A histidine side chain projects from a helix in the middle of the binding site, flanked by a nonpolar patch of methionine, phenylalanine and leucine and by a cluster of acidic residues. This surface belongs to the target, an HxlR family transcriptional regulator from Halobacteria.

Target sequence: MGMTDSIHNAEKTEASTLVDSAEDKYLGVGEKRELFNLLGRAHTMEIIHVFVHDPGPWRFNELREVLDVSQNTLSARLSELLEANLLTRQSYDEIPPRVEYRATEKLTDLRPMFQHLSEWAEQYNH

The starting design is a minibinder of 63 residues in three helices: MSYFEKFLLVWLKPIGKQEKEFWAILEEVVEKAGSEEEARRKRRELIRERLRPFREAMKELEE

This is the structural model for those sequences.
Amino acid sequence: MGMTDSIHNAEKTEASTLVDSAEDKYLGVGEKRELFNLLGRAHTMEIIHVFVHDPGPWRFNELREVLDVSQNTLSARLSELLEANLLTRQSYDEIPPRVEYRATEKLTDLRPMFQHLSEWAEQYNH
Amino acid sequence: MSYFEKFLLVWLKPIGKQEKEFWAILEEVVEKAGSEEEARRKRRELIRERLRPFREAMKELEE
């Protein structure tokens, strides 16, 4: 059991690693998986939906008022959206500093998806 | 229920076909405003109030 299982497991792990690597390199599956993981996190789609229809500039507290999301959650989601190039952040030297968030073209190009998805969801009563 | 299912059924589904009508109202606000800042402020008030029942419904399902 031990040696044969270890060899078999090593071969499965190695083969699985090679397949995953080829899929990422050849098809970009890893990047798409990361994007869909982000879209599935709490409040991400709500934030994107707001930005699709009002690209900014938005201040942090303005977003909190519209979305009614905790400060910690909104901060985490905005950081993730910045890393995904769905938003940009601009800080202005004022007292106190003014920070603004704006949708990128990558985000606003999602508008047709939301329009279609809202109509699709209304049509199908799940 | 997954977050995505909640978003679809609670947030997007009730908006449905009315999304285009609501955004047309927002564009009208821009046309009638005396300044870009006034238009921005009023548009956000309308968005906040339009989304309130969906926000409240989403919070109920988080429990």
């Amino acid at each position: 059991m031990g040696m044969t299982d270890s060899i078999h497991n090593a071969e499965k792990t190695e083969a699985s690693t090679l397949v995953d690597s080829a899929e990422d390199k050849y098809l970009g599956v890893g990047e798409k998986r990361e994007l869909f993981n982000l879209l599935g996190r709490a409040h991400t789609m709500e934030i994107i939906h707001v930005f699709v229809h009002d690209p900014g500039p938005w201040r942090f507290n303005e977003l909190r008022e519209v979305l009614d999301v905790s400060q910690n959650t909104l901060s985490a989601r905005l950081s993730e959206l910045l890393e995904a190039n769905l938003l940009t952040r601009q800080s202005y030297d004022e007292i106190p500093p003014r920070v603004e968030y704006r949708a990128t073209e990558k985000l606003t190009d999602l508008r047709p998806m939301f329009q279609h998805l809202s109509e699709w969801a209304e049509q199908y009563n799940h | 229920m997954s977050y995505f299912e909640k978003f679809l059924l609670v947030w997007l589904k009730p908006i449905g076909k009315q999304e285009k009508e609501f955004w047309a109202i927002l564009e009208e606000v821009v046309e009638k405003a005396g300044s870009e800042e006034e238009a921005r402020r009023k548009r956000r008030e309308l968005i906040r109030e339009r989304l309130r029942p969906f926000r409240e419904a989403m919070k109920e399902l988080e429990e």

That histidine is target His49. Binder helix 1 lies across the nonpolar patch of target Met45, Phe114 and Leu117, helix 2 reaches target His53 and Glu122, and helix 3 presents basic side chains to target Asp54, Glu62 and Asp68. All structures and outcomes here come from prediction, and binding has not been measured. Each step makes one replacement in the current lead, the best design so far.

## Step 1: W11F

With W11F in binder helix 1, predicted affinity rises. The tryptophan rests against target Glu46 and hydrogen-bonds to target His49, whereas the phenylalanine simply packs against that histidine. Binder Phe22 and Leu26 also come into contact with target His53, so the smaller ring may let neighbouring side chains settle closer. W11F is carried forward.

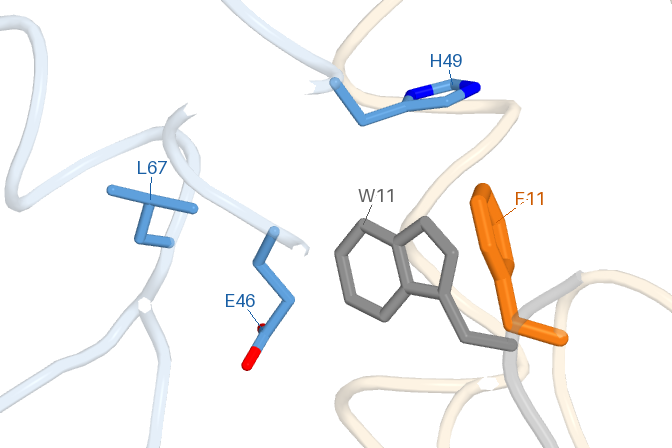
W11F beside target Glu46, His49 and Leu67, with the old side chain in gray, the new one in orange and target residues in blue. Dashes in these pictures mark polar contacts in a single prediction; some don't hold up in repeat predictions, and the text doesn't count them.

## Step 2: K20Q

K20Q, in helix 2, leaves predicted affinity about the same. The lysine lies against target Gln115, which the glutamine only grazes. Neither the positive charge nor that contact seems to contribute much, and the current lead keeps Lys20.

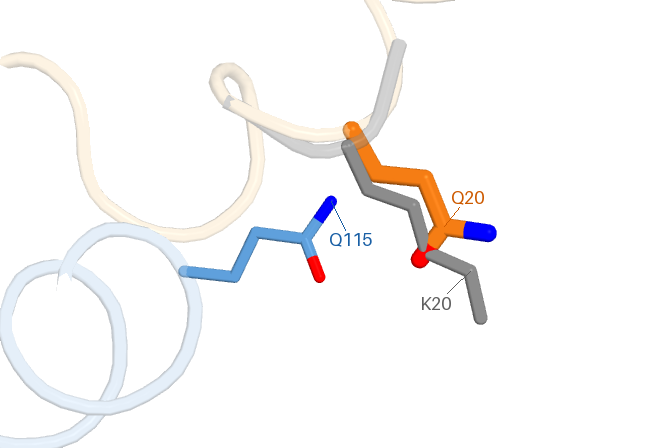
K20Q next to target Gln115.

## Step 3: L51H

The design carrying L51H in helix 3 is predicted to bind far better. The leucine makes only glancing contact with target Val50, Val66 and Leu67. The histidine fits against target Glu46, His49, Val50 and Val66 and hydrogen-bonds to His49. A flat ring with polar nitrogens plausibly suits this partly polar hollow better than a branched hydrocarbon does. The current lead becomes W11F/L51H.

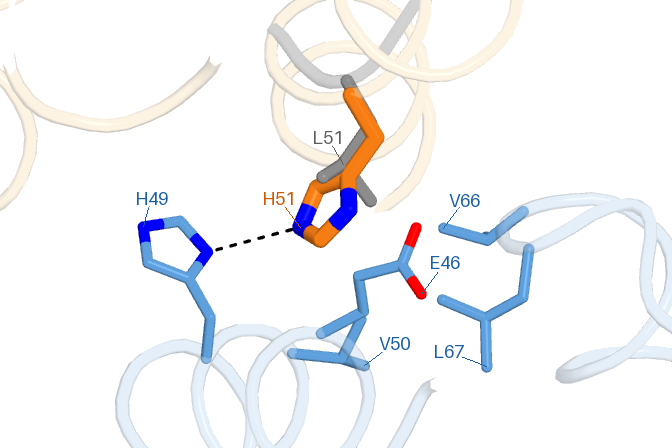
L51H among target Glu46, His49, Val50, Val66 and Leu67.

## Step 4: K13A

By the score, K13A in helix 1 is level with the current lead. The lysine hydrogen-bonds to target Asn125 and to the backbone of target Ala121 and Tyr124, while alanine merely touches Ala121 and Asn125. Those bonds appear dispensable, perhaps because water can satisfy the same groups. The replacement is not adopted.

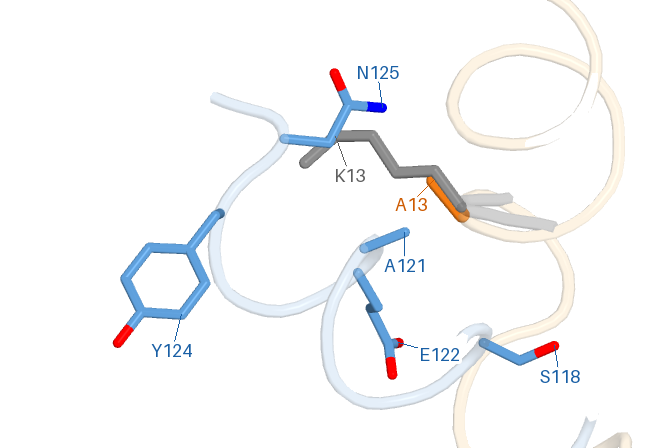
K13A near target Ala121, Tyr124 and Asn125.

## Step 5: K20N

Predicted affinity falls with K20N, and binder Lys20 stays. Asparagine still meets target Gln115, although binder Glu19 loses contact with target Ser118. Since glutamine is tolerated here with less contact, the local interactions do not explain the decline.

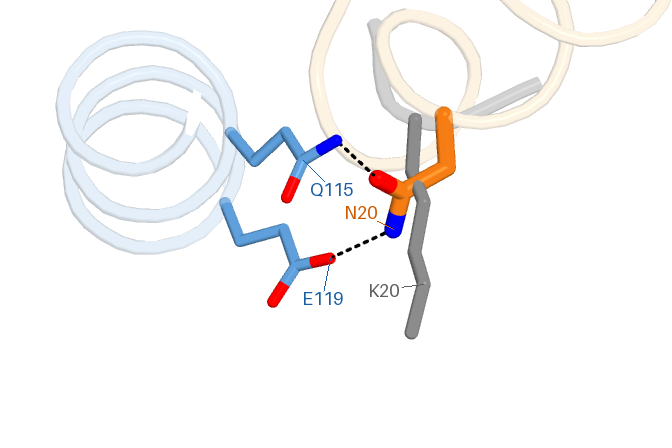
K20N with target Gln115 and Glu119.

## Step 6: R43P

R43P, in helix 3, is expected to give a weaker binder and is set aside. The arginine leans on target Asp54, whereas proline finds no lasting partner. Removing a positive charge near an aspartate is one likely cost, and proline's tendency to distort helices may be another.

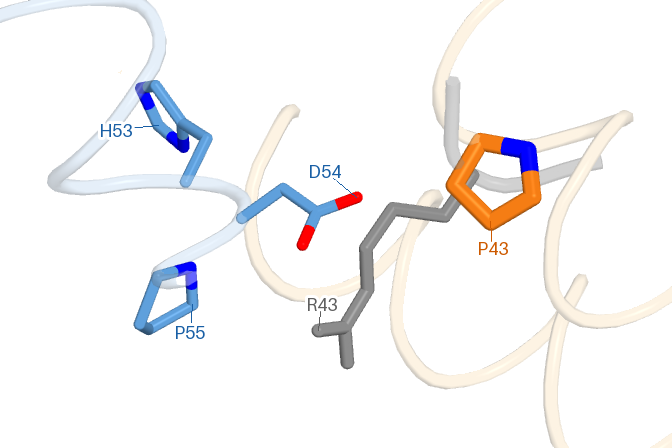
R43P beside target His53, Asp54 and Pro55.

## Step 7: R48K

R48K makes no appreciable difference to predicted binding. On helix 3, lysine preserves the arginine's contact with target Val66 and adds one with target Glu65, while binder His51 loses touch with that valine. Either long, basic side chain seems to serve, and the current lead is unchanged.

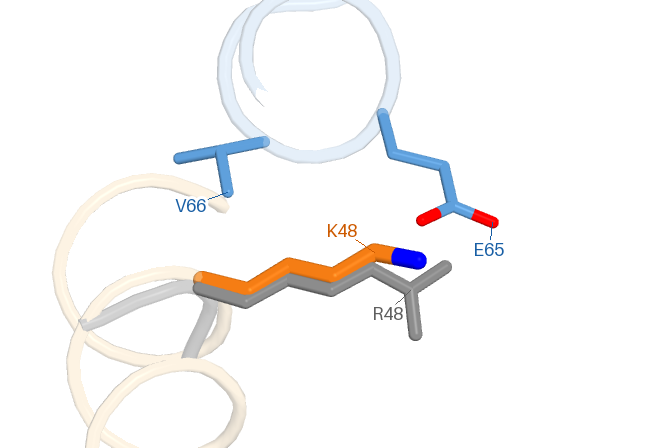
R48K alongside target Glu65 and Val66.

## Step 8: R43E

The R43E variant is far inferior by the score and is discarded. Glutamate still touches target Asp54, but it places a negative charge where the arginine offers a positive one. Repulsion would explain why reversing this charge costs more than removing it with proline.

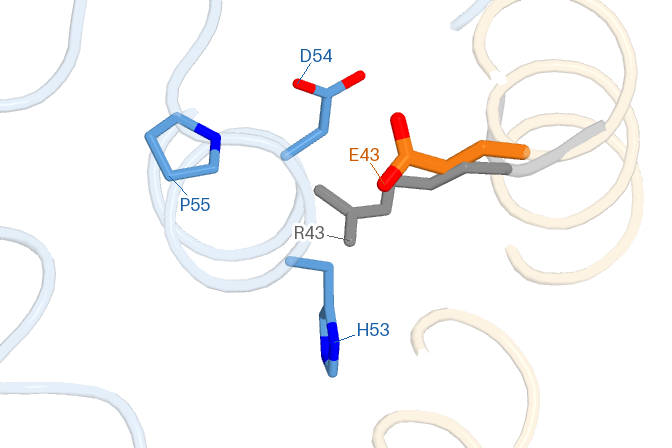
R43E beside target His53, Asp54 and Pro55.

## Step 9: K17P

Predicted affinity falls sharply with K17P, at the start of helix 2. Binder Lys17 lies along target Glu119 and hydrogen-bonds through its own backbone to target Glu122. Proline, which has no amide hydrogen to donate, keeps neither interaction. Binder Leu12 also leaves target Phe114 and Ser118, suggesting that the disturbance spreads to helix 1. The lysine is retained.

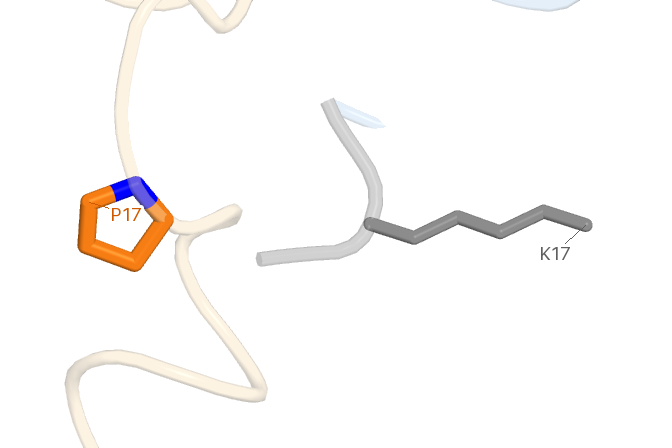
K17P, with the old binder laid onto the new pose and no target residue near enough to draw.

## Step 10: F7Y

With F7Y in helix 1, the design is predicted to bind much worse. Tyrosine preserves the phenylalanine's contacts with target Met45, Glu46 and Phe114 and adds a hydrogen bond to target His49. However, binder Tyr3 loses its packing against target Met45 and Glu46 and its bond to the latter's backbone. Accommodating the hydroxyl apparently costs more than the new bond returns, and binder Phe7 remains.

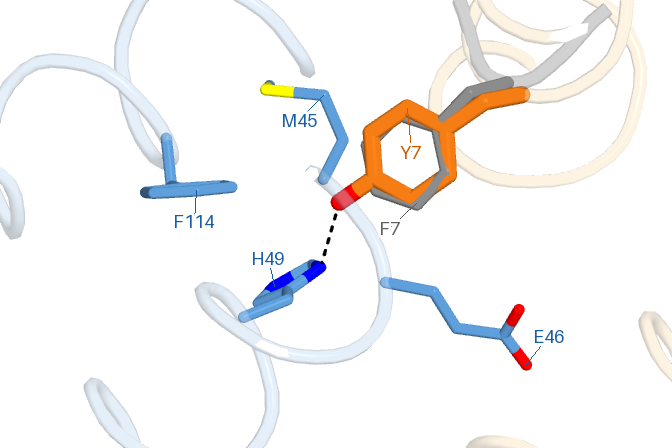
F7Y among target Met45, Glu46, His49 and Phe114.

## Step 11: W23F

W23F, in helix 2, is predicted to bind about as well as the current lead. Tryptophan spans target His53 and Arg111, while phenylalanine reaches only the arginine. Binder Glu19 regains a hydrogen bond to target His53, which may offset the loss. The replacement is not carried forward.

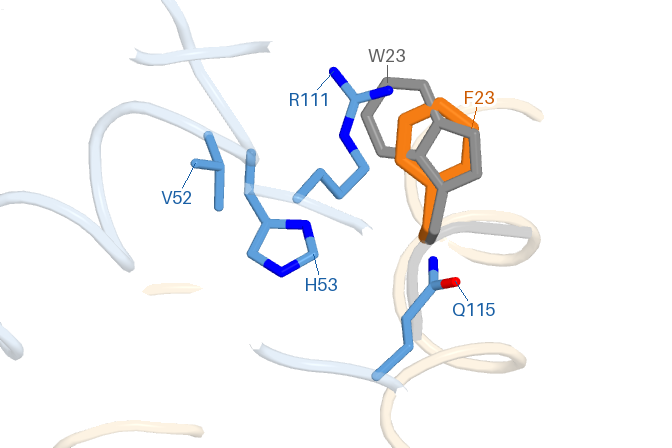
W23F near target Val52, His53, Arg111 and Gln115.

## Step 12: R55K

A much weaker binder is expected from R55K in helix 3. Both side chains lie against target Leu67 and Asp68, but the hydrogen bond moves from the backbone of target Val66 to that of Leu67. Binder Leu8 and Lys13 also lose their packing against target Ala121. Arginine's reach and flat guanidinium group may help set the binder's orientation, and it is kept.

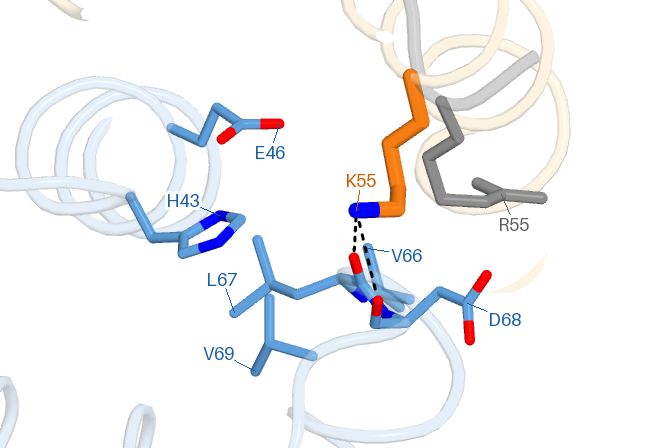
R55K with target Val66, Leu67, Asp68 and their neighbours.

## Step 13: E19F

E19F, in helix 2, brings a large fall in predicted affinity and is dropped. The glutamate hydrogen-bonds to target His49 and touches target Phe114, Gln115 and Ser118. Phenylalanine picks up target His53 but gives up both the bond and the serine contact. Nonpolar bulk seems a poor substitute for a hydrogen-bond acceptor here.

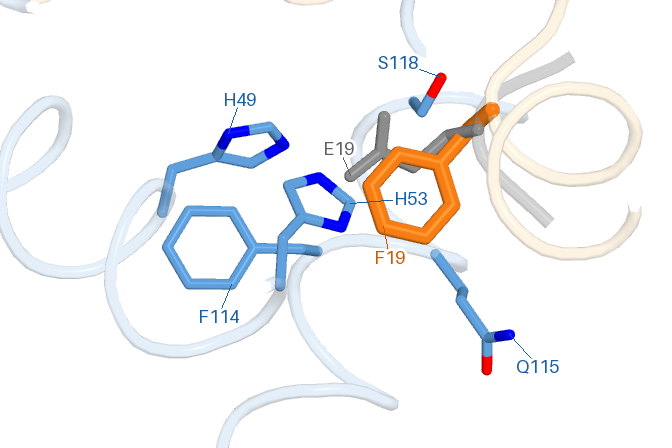
E19F amid target His49, His53, Phe114, Gln115 and Ser118.

## Step 14: F11L

By the score, F11L is far inferior, so binder Phe11 stays. Leucine still contacts target His49, but binder Lys17 loses its hold on target Glu119 and Glu122. Taken with step 1, this suggests that a single flat aromatic ring fits the histidine better than either a larger indole or a branched aliphatic chain.

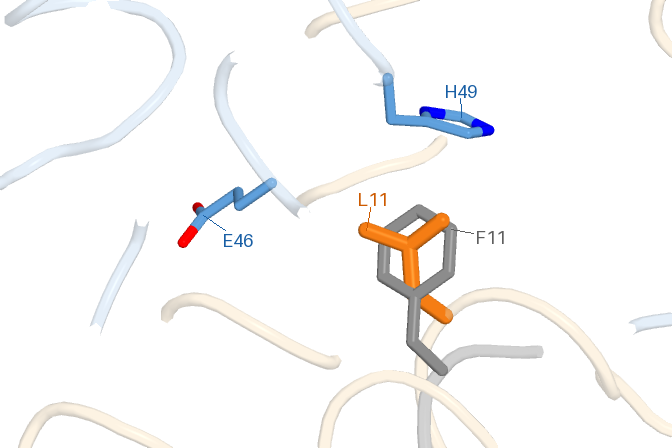
F11L next to target Glu46 and His49.

## Step 15: Y3L

Y3L, near the start of helix 1, is predicted to bind far worse. The tyrosine nestles against target Arg41, Ala42, His43, Met45 and Glu46, with hydrogen bonds to the backbone of His43 and to both the backbone and side chain of Glu46. Leucine, shorter and without a hydroxyl, makes no persistent contact. The tyrosine probably anchors this end of the helix and is retained.

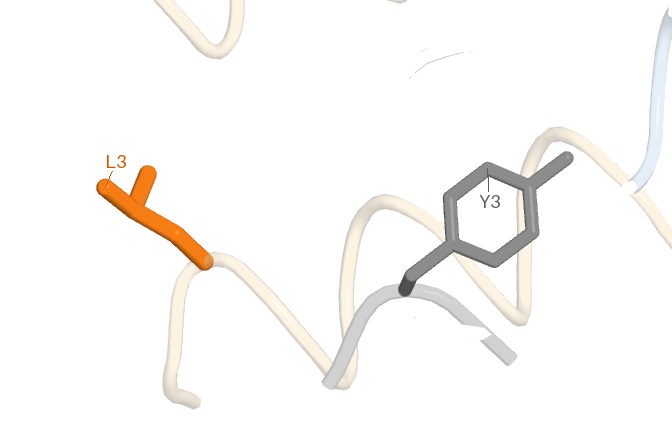
Y3L, with the old binder superposed on the new pose and no target residue within drawing range.

## Step 16: L12F

With L12F in helix 1, predicted affinity falls steeply. Leucine sits on target Phe114, Leu117 and Ser118, whereas phenylalanine keeps only Leu117 of these and shifts toward target Trp120 and Ala121. Binder Leu8 and Lys13 no longer pack against that alanine. The ring is probably too large for the leucine's seat, and the current lead stands.

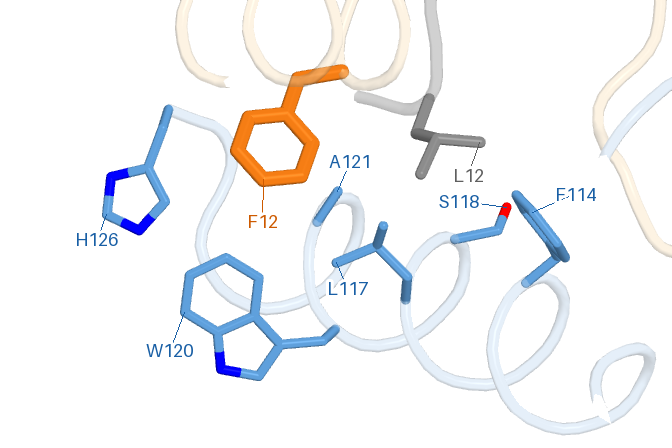
L12F near target Phe114, Leu117, Ser118, Trp120 and Ala121.

## Step 17: K17R

The K17R design is expected to be a much weaker binder and is not kept. Arginine conserves the charge but only brushes target Glu122, losing the lysine's backbone hydrogen bond to it and the contact with target Glu119. Proline loses the same interactions, so local geometry seems to matter more than charge alone.

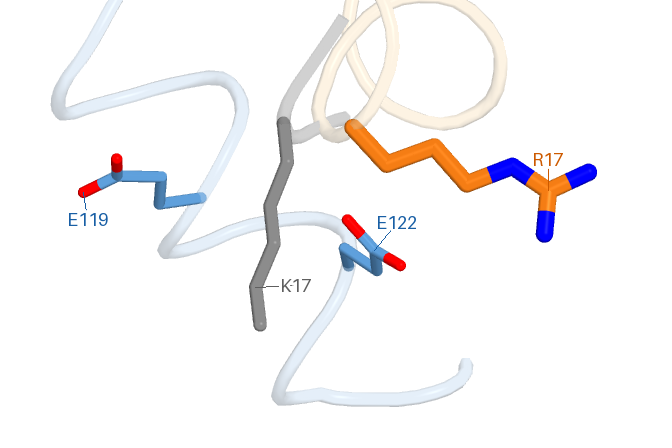
K17R beside target Glu119 and Glu122.

## Step 18: R44E

R44E, in helix 3, is inferior by the score and is rejected. The arginine forms salt bridges with target Asp54 and Glu62, bonds to the backbone of target Pro57 and rests on target Trp58. Glutamate retains only the tryptophan contact and sits close to target Glu62 and Glu65, where repulsion presumably replaces attraction.

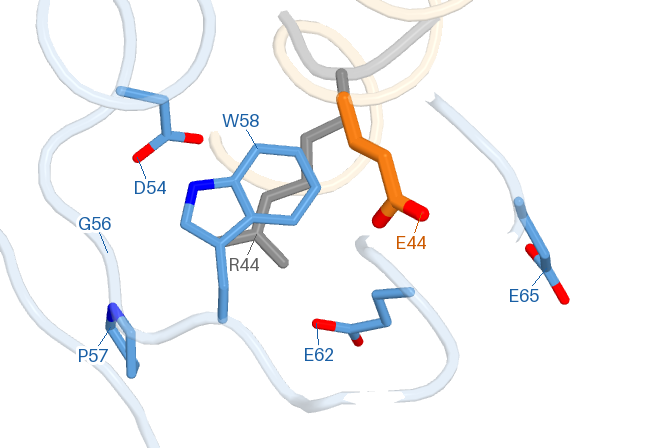
R44E among target Asp54, Pro57, Trp58, Glu62 and Glu65.

## The resulting design and the target's preferences

The best design overall is W11F/L51H, which has a confidently modelled interface and is predicted to bind far better than the starting design.

Final sequence: MSYFEKFLLVFLKPIGKQEKEFWAILEEVVEKAGSEEEARRKRRELIRERHRPFREAMKELEE

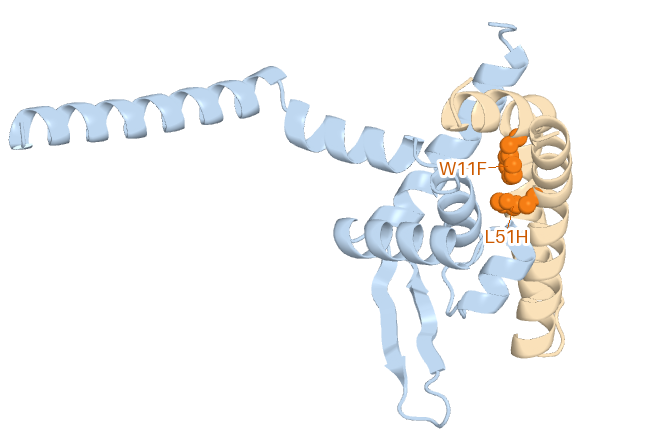
The whole final complex, with the target in pale blue, the binder in pale orange and the side chains of binder Phe11 and His51 as orange spheres.

The predictions favor a binder that surrounds target His49 with a phenylalanine at position 11, a histidine at 51 that both packs and hydrogen-bonds, and a glutamate at 19. Along helix 1 they favor binder Tyr3 against the target stretch from Arg41 to Glu46, with binder Phe7 and Leu12 on the nonpolar patch around target Phe114. Binder Lys17 is preferred beside target Glu119 and Glu122. Helix 3 is best served by arginines, at 43 and 44 facing the acidic cluster and at 55 reaching the backbone of target Val66.

There is more latitude elsewhere on the binder, where K13A, K20Q, W23F and R48K are each about neutral, although K20N is unfavorable. The predictions argue against acidic residues at binder positions 43 and 44, proline at 17 or 43, leucine in place of the rings at 3 and 11, and phenylalanine at 12 or 19. They also counsel caution with seemingly conservative replacements at closely fitted positions, since F7Y, K17R and R55K each carry a large cost in predicted affinity.